Side-chain preferences of a nanobody modelled against spermatogenesis-associated protein 4

The nanobody covers a largely helical surface of spermatogenesis-associated protein 4, where hydrophobic side chains lie among polar and charged ones. All structures here are computed, and each effect is judged from a model's assessment of the interface, with no laboratory measurement behind it.

Target sequence: MLPREVLKWLQSLDLSLPIRNTRRDFSNGYLIAEIFSWYYPKEIQMHSFDNGTSIETKTGNWSIITRFFQRQEFVIPREEIEGTIHCKPAAAQLLVQRIYAILTNRK

Starting nanobody: QVQLVESGGGLVQAGGSLRLSCAASGYTDSAFPMGWFRQAPGKEREGVAAMLSQSDNTLYADSVKGRFTISRDKGKNTVYLQMDSLKPEDTATYYCAANERPFWNVGPDHWGQGTQVTVSS

Predicted complex (target, then binder):
């Protein structure tokens, strides 16, 4: 499960959707985009993203997100992204914790 | 003009394997995803697999996850779909697709001619 400090951080962002299942809820990239939209509103704008489960939706969302990661030079393991997309155990948890560290300058 | 040419389809028995190839030409600045769709007679075209161009991350439909593998030959602008453990339900025309824009969610910009895959029981 996500650490308590990460959960409090996520709650402070007042995200548009509840997080009920970390593995499933981050899979389409929509919540990941929303997190970054609060920090980088000029780079990530939510009108470019859809909250759906089709391969078309996931591909579009993650294409924008991964291009953004490259532009910002964020070091995010490929397996954390791929595992999140495919709902693999713990992948979304690791990815969200890494994002938390990046955005809050914590280890 | 982007052109997509599929190959590798055919007739195979259930449990067998096929490898589809899609050669892309005219692709001048392709930082965008490529993928595979399929359409059985009388059914809607559906997404099967996609590959993000910059990260090489992959996406799969639930019905093929674990059986199909998408990959890319970076030097040749060629995308592959390895199809293992084929089922009669996989019978369809398979289309290669590409998008020249960052937004795949409105559908791909370019389609190949399609290649037939038939899985007999």
């Amino acid at each position: 499960m996500l650490p308590r400090e990460v959960l409090k951080w996520l709650q402070s962002l007042d995200l548009s959707l509840p997080i009920r299942n970390t593995r499933r809820d981050f899979s389409n990239g929509y919540l990941i985009a929303e997190i970054f939209s609060w920090y980088y509103p000029k780079e990530i704008q939510m009108h470019s993203f859809d909250n759906g489960t089709s391969i078309e939706t996931k591909t579009g969302n993650w294409s924008i997100i991964t291009r953004f990661f490259q532009r910002q030079e964020f070091v995010i393991p490929r397996e954390e992204i791929e595992g999140t997309i495919h709902c693999k155990p713990a992948a979304a948890q690791l990815l969200v914790q890494r994002i938390y560290a990046i955005l809050t300058n914590r280890k | 003009q982007v052109q997509l040419v599929e190959s590798g389809g055919g007739l195979v028995q259930a449990g067998g394997s096929l490898r589809l190839s899609c050669a892309a030409s005219g692709y001048t600045d392709s930082a965008f995803p490529m993928g595979w769709f399929r359409q059985a007679p009388g059914k809607e075209r559906e997404g099967v697999a996609a590959m993000l161009s910059q990260s090489d991350n992959t996406l799969y439909a639930d019905s093929v996850k674990g059986r199909f593998t998408i990959s890319r030959d970076k030097g040749k602008n060629t995308v592959y779909l390895q199809m293992d453990s084929l089922k009669p339900e996989d019978t369809a025309t398979y289309y290669c697709a590409a998008n020249e824009r960052p937004f795949w969610n409105v559908g791909p910009d370019h389609w190949g001619q399609g290649t037939q895959v038939t899985v007999s029981s």

Numbering runs sequentially along each chain and follows no antibody scheme. The binder's CDR1 lies against target Thr59, Ser63 and Arg67, CDR2 stretches from target Ile55 across to Arg78 and His86, and CDR3 meets the region from target Ser48 to Ile64. Each candidate carries substitutions in the binder and is compared with the baseline, the best design up to that point.

L59D appears detrimental to predicted binding. In CDR2, Leu59 rests against target Ile55, Lys58, Thr59 and Ile85, whereas the aspartate candidate cannot be placed with confidence. A short, charged side chain is probably a poor substitute among these nonpolar contacts, even with a lysine nearby.

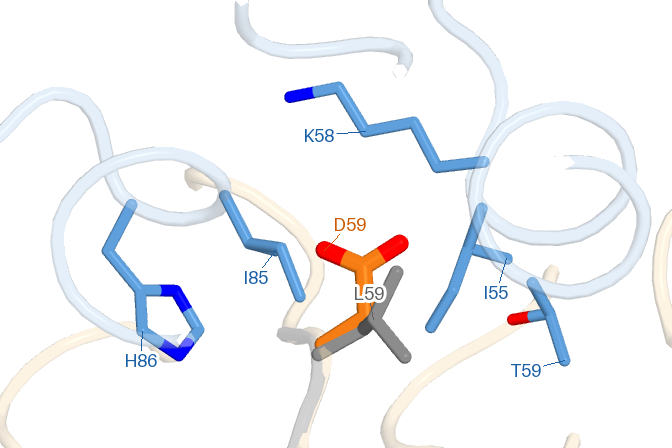
L59D, laid onto the earlier pose beside target Ile55, Lys58, Thr59 and Ile85, with the old side chain gray, the new one orange and target residues blue. Each close-up shows one of several predicted models, with close polar atoms joined by dashes; the description keeps to bonds found in a majority of the models.

If we introduce F32M/L52V/P102Y, the model predicts looser binding. Originally Phe32 in CDR1 lies on target Arg67, Leu52 in CDR2 meets target Thr59, Trp62 and Ser63, and Pro102 in CDR3 only grazes the same helix. No reliable pose emerges afterwards, and the three substitutions cannot be judged separately.

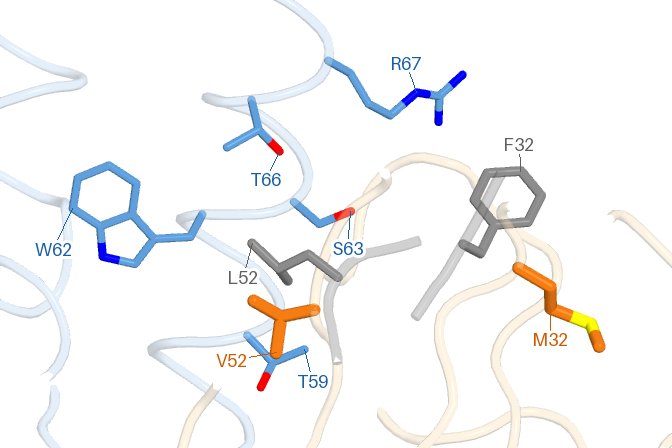
L52V and F32M, laid onto the earlier pose near target Thr59, Trp62, Ser63 and Arg67.

Introducing D56N is expected to lower binding to the target. Asp56 in CDR2 hydrogen-bonds to target Arg78 through its backbone, which asparagine could also do, yet the pose becomes uncertain. That bond does not explain the result, although the loss of negative charge near the arginine may.

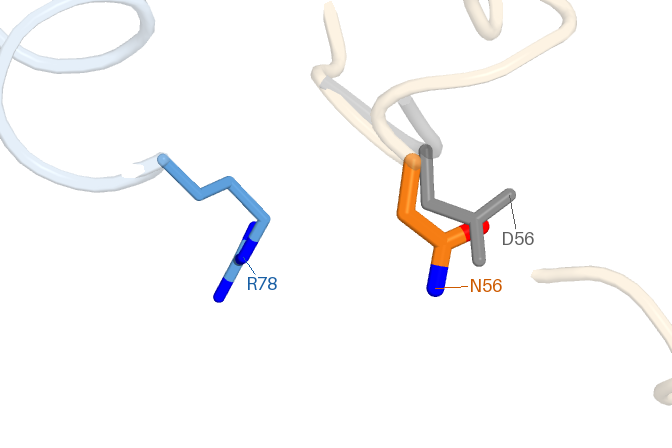
D56N beside target Arg78.

N57I appears strongly beneficial to predicted binding. Asn57 in CDR2 touches target Ile81 and forms hydrogen bonds with Glu82 and the Arg78 backbone. Isoleucine gives up those bonds and lies against Ile81 and Glu82. Binder Ser55 also loses its backbone bond to target Arg78, and binder Leu59 its contact with target Thr59. Nonpolar packing here seems to be worth more than exposed hydrogen bonds, for which water competes. This candidate becomes the baseline.

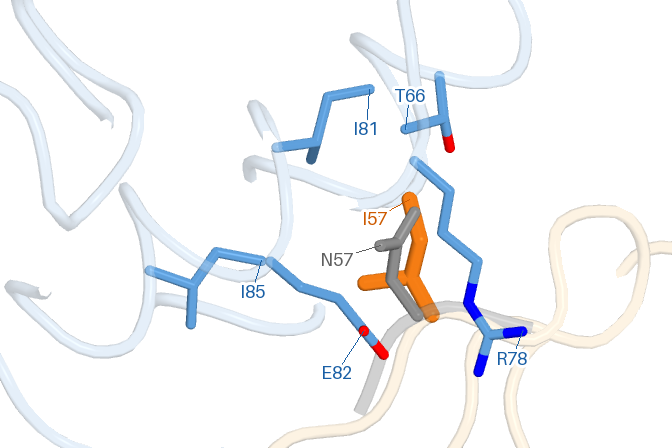
N57I among target Arg78, Ile81, Glu82 and Ile85.

If we introduce D56E, predicted binding holds steady. A salt bridge to target Arg78 takes the place of the backbone hydrogen bond, and binder Leu59 regains target Thr59. Taken with D56N, this suggests that the charge matters more than the length of the side chain carrying it. The baseline keeps aspartate.

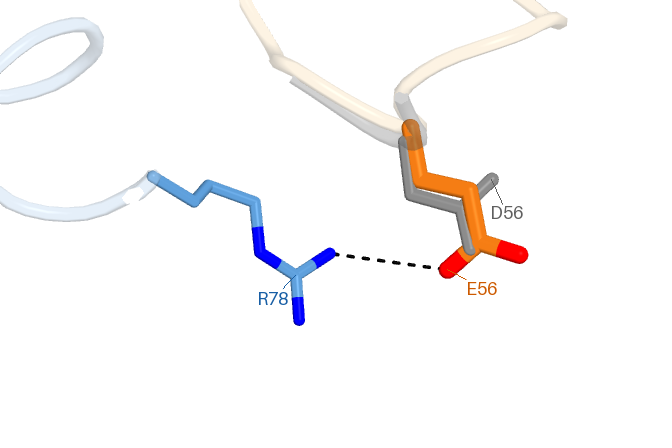
D56E beside target Arg78.

Introducing L59G is expected to lower binding sharply. In the current baseline Leu59 contacts target Lys58 and Ile85. Glycine has no side chain to offer them and makes the backbone more flexible, and either effect could explain why no dependable pose is found.

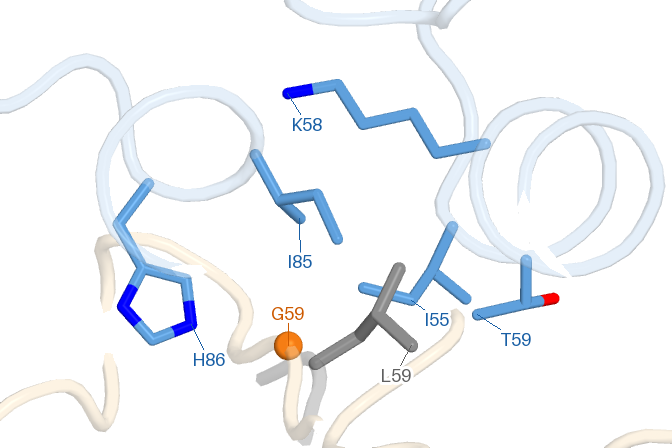
L59G near target Ile55, Lys58, Thr59 and Ile85.

S55T/P102L/F103N appears inconsequential for predicted binding. In CDR2, Ser55 only brushes target Thr66 and Arg78, while threonine settles against the former and makes a backbone hydrogen bond to the latter. In CDR3, Leu102 turns proline's faint contacts into packing on target Ile64 and Arg67, but Asn103 does not keep phenylalanine's hold on Ile64. Binder Thr58 also loses a backbone bond to target Glu82. Gains and losses may cancel, and the set is not retained.

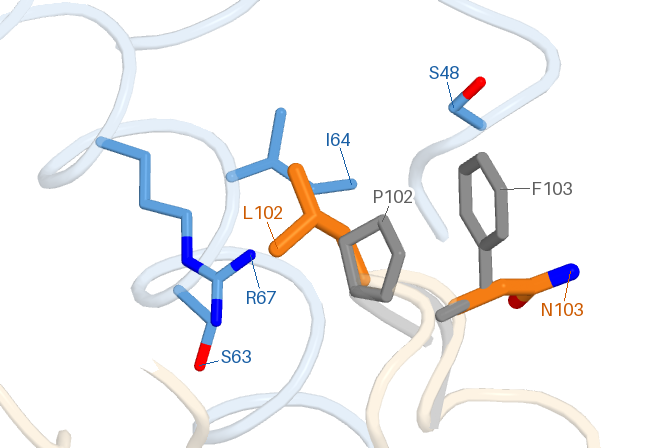
P102L and F103N near target Ser48, Ser63, Ile64 and Arg67.

If we introduce L59P, the prediction is much looser binding. Leucine's contacts with target Lys58 and Ile85 give way to an uncertain pose. Proline is nonpolar, but it has little reach and constrains the backbone next to binder Thr58, which hydrogen-bonds to the target.

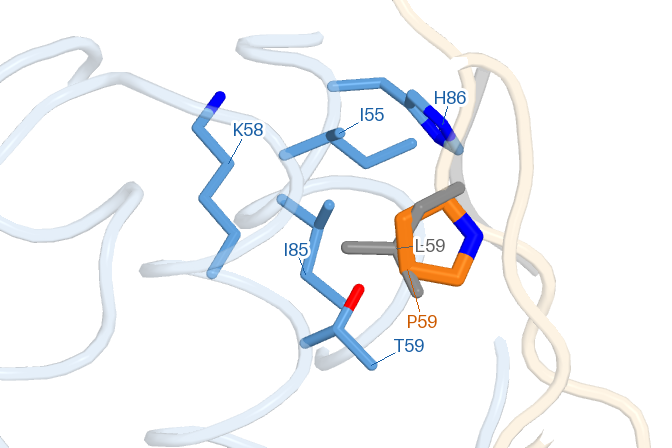
L59P near target Lys58, Thr59, Ile85 and His86.

Introducing L59Y is predicted to lower binding greatly. Tyrosine has ample surface to offer target Lys58 and Ile85, yet this candidate too lacks a trustworthy pose. Since smaller, charged and aromatic replacements all fare worse, the site seems to select for the size and shape of leucine as well as its hydrophobicity.

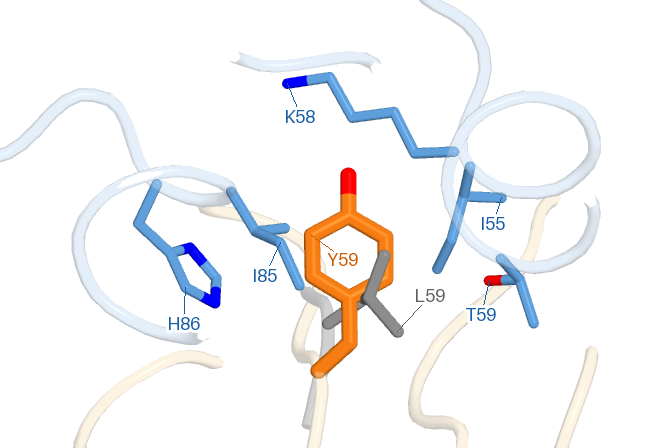
L59Y near target Ile55, Lys58, Thr59 and Ile85.

P33R/D56M/G107T appears highly detrimental to predicted binding. Pro33 in CDR1 sits on target Thr59, Asp56 bonds to target Arg78, and Gly107 in CDR3 just reaches target Glu56. The substituted binder is not confidently placed. Crowding by the long arginine and loss of the acid at position 56 are both plausible causes, but neither is isolated.

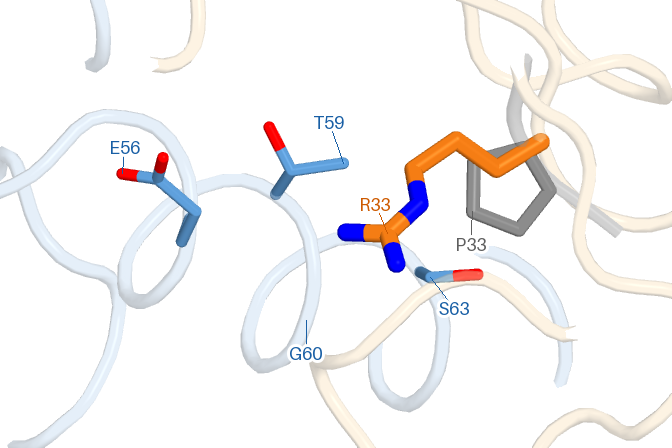
P33R near target Glu56, Thr59, Gly60 and Ser63.

If we introduce Q54K/I57N/W104G, far looser binding is expected, and the pose is unresolved. The set removes the packing of Ile57 on target Ile81 and Glu82 and that of CDR3 Trp104 on target Glu56 and Thr59. It also puts a positive charge where Gln54 skims target Arg67 and Gln70. Reversing N57I presumably contributes, though the other two substitutions may add to the loss.

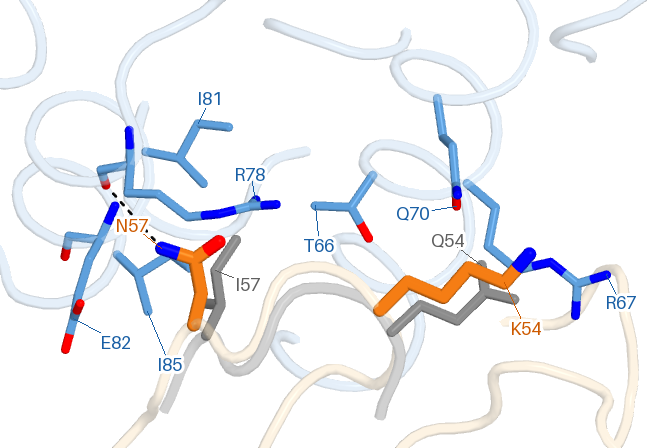
I57N and Q54K near target Arg67, Gln70, Ile81 and Glu82.

Introducing P33K/I57M/L59R should, by the model, lower binding markedly. Pro33 on target Thr59, Ile57 on target Ile81 and Glu82, and Leu59 on target Lys58 and Ile85 all give way to long, flexible side chains, and no clear pose remains. The arginine would fit the pattern of poorly tolerated replacements for Leu59, but it may not act alone.

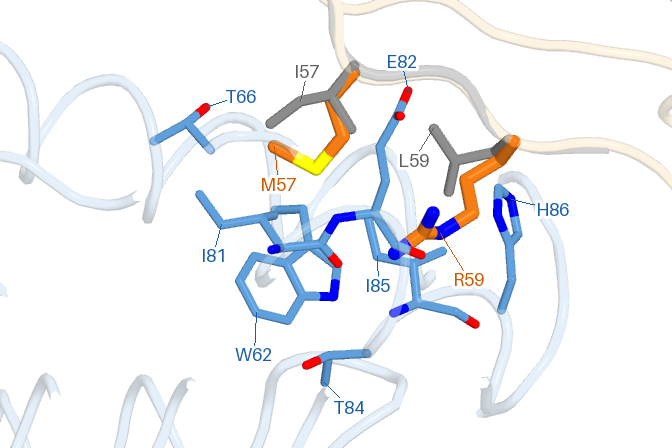
L59R and I57M, laid onto the earlier pose near target Trp62, Ile81, Glu82 and Ile85.

P33V/I57S/P102Y appears very detrimental to predicted binding. Valine replaces the proline on target Thr59, serine strips away most of the side chain covering target Ile81, and tyrosine adds bulk where Pro102 lightly touches target Ser63, Ile64 and Arg67. With the pose in doubt, the small polar residue at 57 is a reasonable suspect but an unproven one.

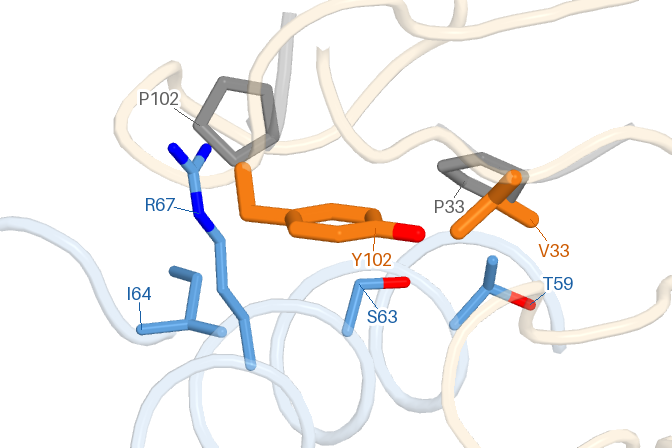
P102Y and P33V near target Thr59, Ser63, Ile64 and Arg67.

If we introduce L52V/P102Y/W104Y, modelled binding is looser. The shorter Val52 keeps target Trp62 and Ser63 but no longer reaches Thr59. Tyr102 leans on target Arg67, and Tyr104 hydrogen-bonds to that same arginine, abandoning tryptophan's contacts with target Glu56 and Thr59. Binder Thr58 loses its backbone bond to target Glu82. The new contacts apparently do not repay these losses, and the baseline stands.

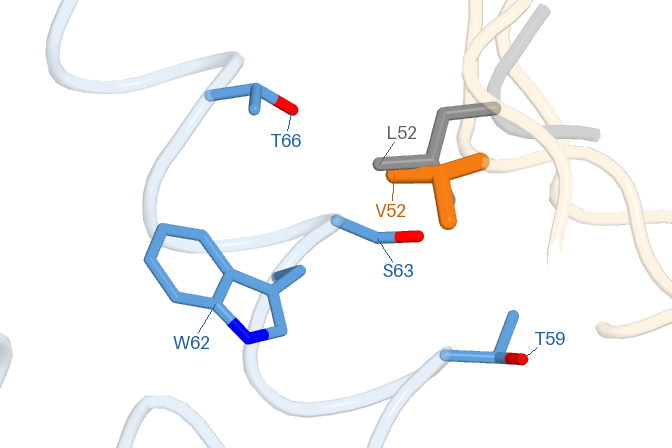
L52V near target Thr59, Trp62, Ser63 and Thr66.

Introducing F32Y/I57W/L59P is predicted to lower binding substantially. Phe32 has only marginal contact with target Arg67, but Ile57 and Leu59 cover target Ile81, Glu82, Lys58 and Ile85. The candidate has no convincing pose. Because L59P alone gives a large loss, little can be learned about the two aromatic substitutions.

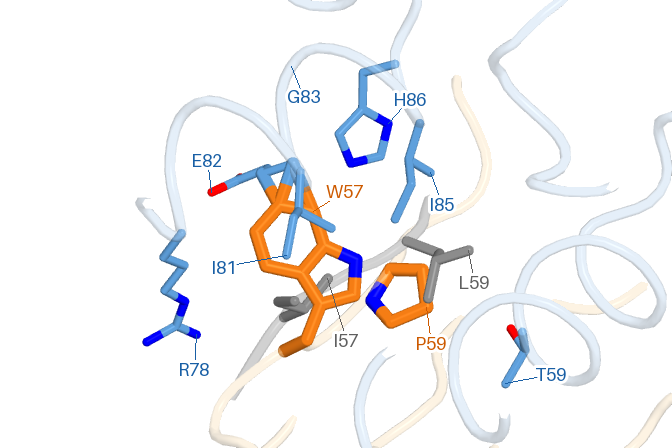
I57W and L59P near target Thr59, Ile81, Glu82 and Ile85.

S55F appears highly beneficial to predicted binding. Where serine scarcely meets target Thr66 and Arg78, phenylalanine packs against Thr66, Phe69 and Ile81, and its backbone hydrogen-bonds to Arg78. The ring probably covers a hydrophobic patch that serine leaves open, adjoining the one used by Ile57. Binder Gln54 now rests on target Thr66 and Gln70, and framework Gly47 gains a backbone bond to target Glu56, although binder Leu52 loses target Thr59. The baseline now carries S55F/N57I.

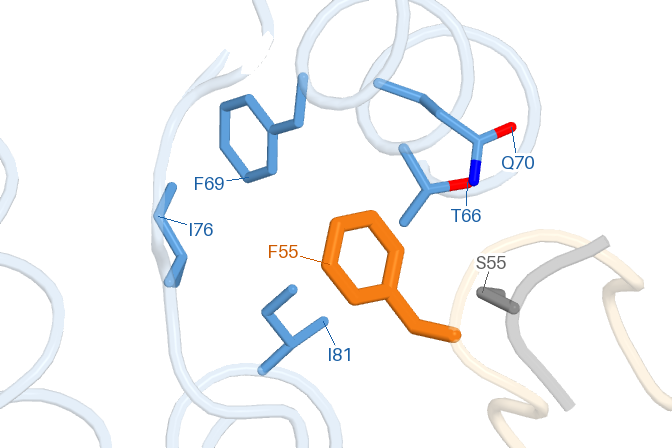
S55F among target Thr66, Phe69, Gln70, Ile76 and Ile81.

If we introduce P108M, the model expects much looser binding. Pro108 in CDR3 has no persistent contact, whereas methionine touches target Thr59 and makes a backbone bond to target Glu56. Binder Leu52, Gln54 and Phe103 gain contacts too. However, binder Gly47 loses its bond to target Glu56, Phe55 leaves target Phe69, and Leu59 loses a contact with target Ile55. In this background, removing the proline may shift the binder away from more valuable interactions, and the candidate is set aside.

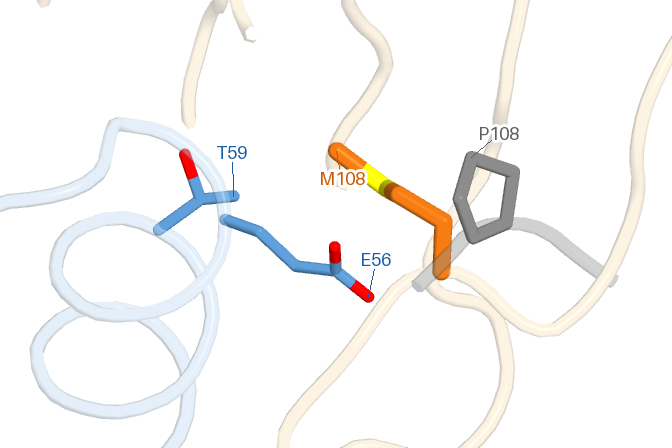
P108M beside target Glu56 and Thr59.

Introducing P33I/W104F/P108M is predicted to raise binding to the target. Pro33, which in this baseline only grazes target Ser63, becomes an isoleucine lying on Thr59 and Ser63, and neighbouring binder Phe32 gains Ser63 as well. Trp104 had been resting on target Ser48, whereas the smaller phenylalanine sits on target Ile55, Glu56 and Thr59. Met108 makes no lasting contact, unlike in the single substitution, so its role seems to depend on its neighbours. Better coverage around target Thr59 is a plausible explanation, but the gain belongs to the set, which is carried forward whole.

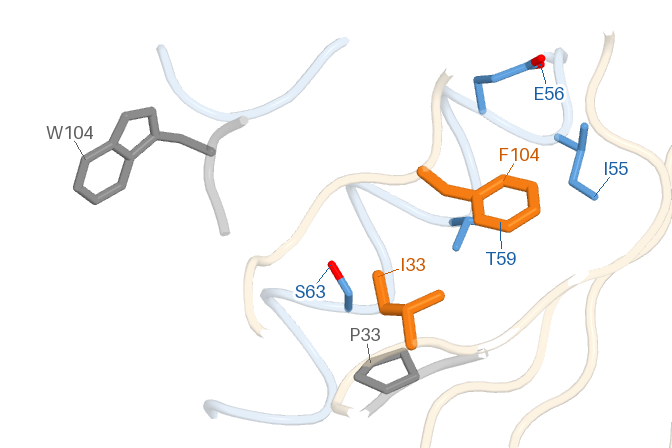
W104F and P33I near target Ile55, Glu56, Thr59 and Ser63, with the old binder laid onto the new pose.

The best design overall is therefore P33I/S55F/N57I/W104F/P108M. Its interface is modelled with confidence, and its predicted binding is far better than that of the starting nanobody.

Final sequence: QVQLVESGGGLVQAGGSLRLSCAASGYTDSAFIMGWFRQAPGKEREGVAAMLSQFDITLYADSVKGRFTISRDKGKNTVYLQMDSLKPEDTATYYCAANERPFFNVGMDHWGQGTQVTVSS

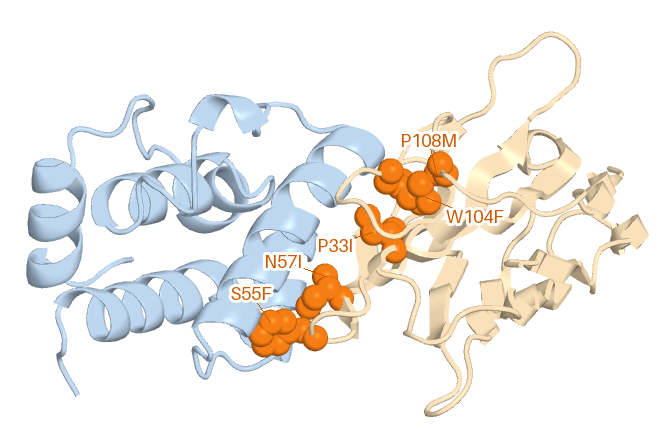
The whole final complex, with the target pale blue, the binder pale orange and the side chains that differ from the start as orange spheres.

For this target, the predictions chiefly favor a hydrophobic face on CDR2: phenylalanine at binder position 55 against target Thr66, Phe69 and Ile81, isoleucine at 57 against target Ile81 and Glu82, and leucine at 59 against target Lys58, Thr59 and Ile85. Between them, they favor an acidic residue at 56 near target Arg78, while Thr58 supplies hydrogen bonds to target Glu82 and His86. Leu52 covers target Trp62 and Ser63. Isoleucine at 33 and phenylalanine at 104 suit the surface around target Thr59, though they are supported only together and in the company of Met108.

The predictions argue against replacing Leu59, neutralizing position 56, returning to small or polar residues at 55 and 57, and introducing Met108 by itself. Long basic side chains at 33 occur only in sets that fare poorly, which is weaker grounds for avoiding them. Overall, they favor well-fitted nonpolar side chains on the target's exposed hydrophobic residues over additional polar contacts.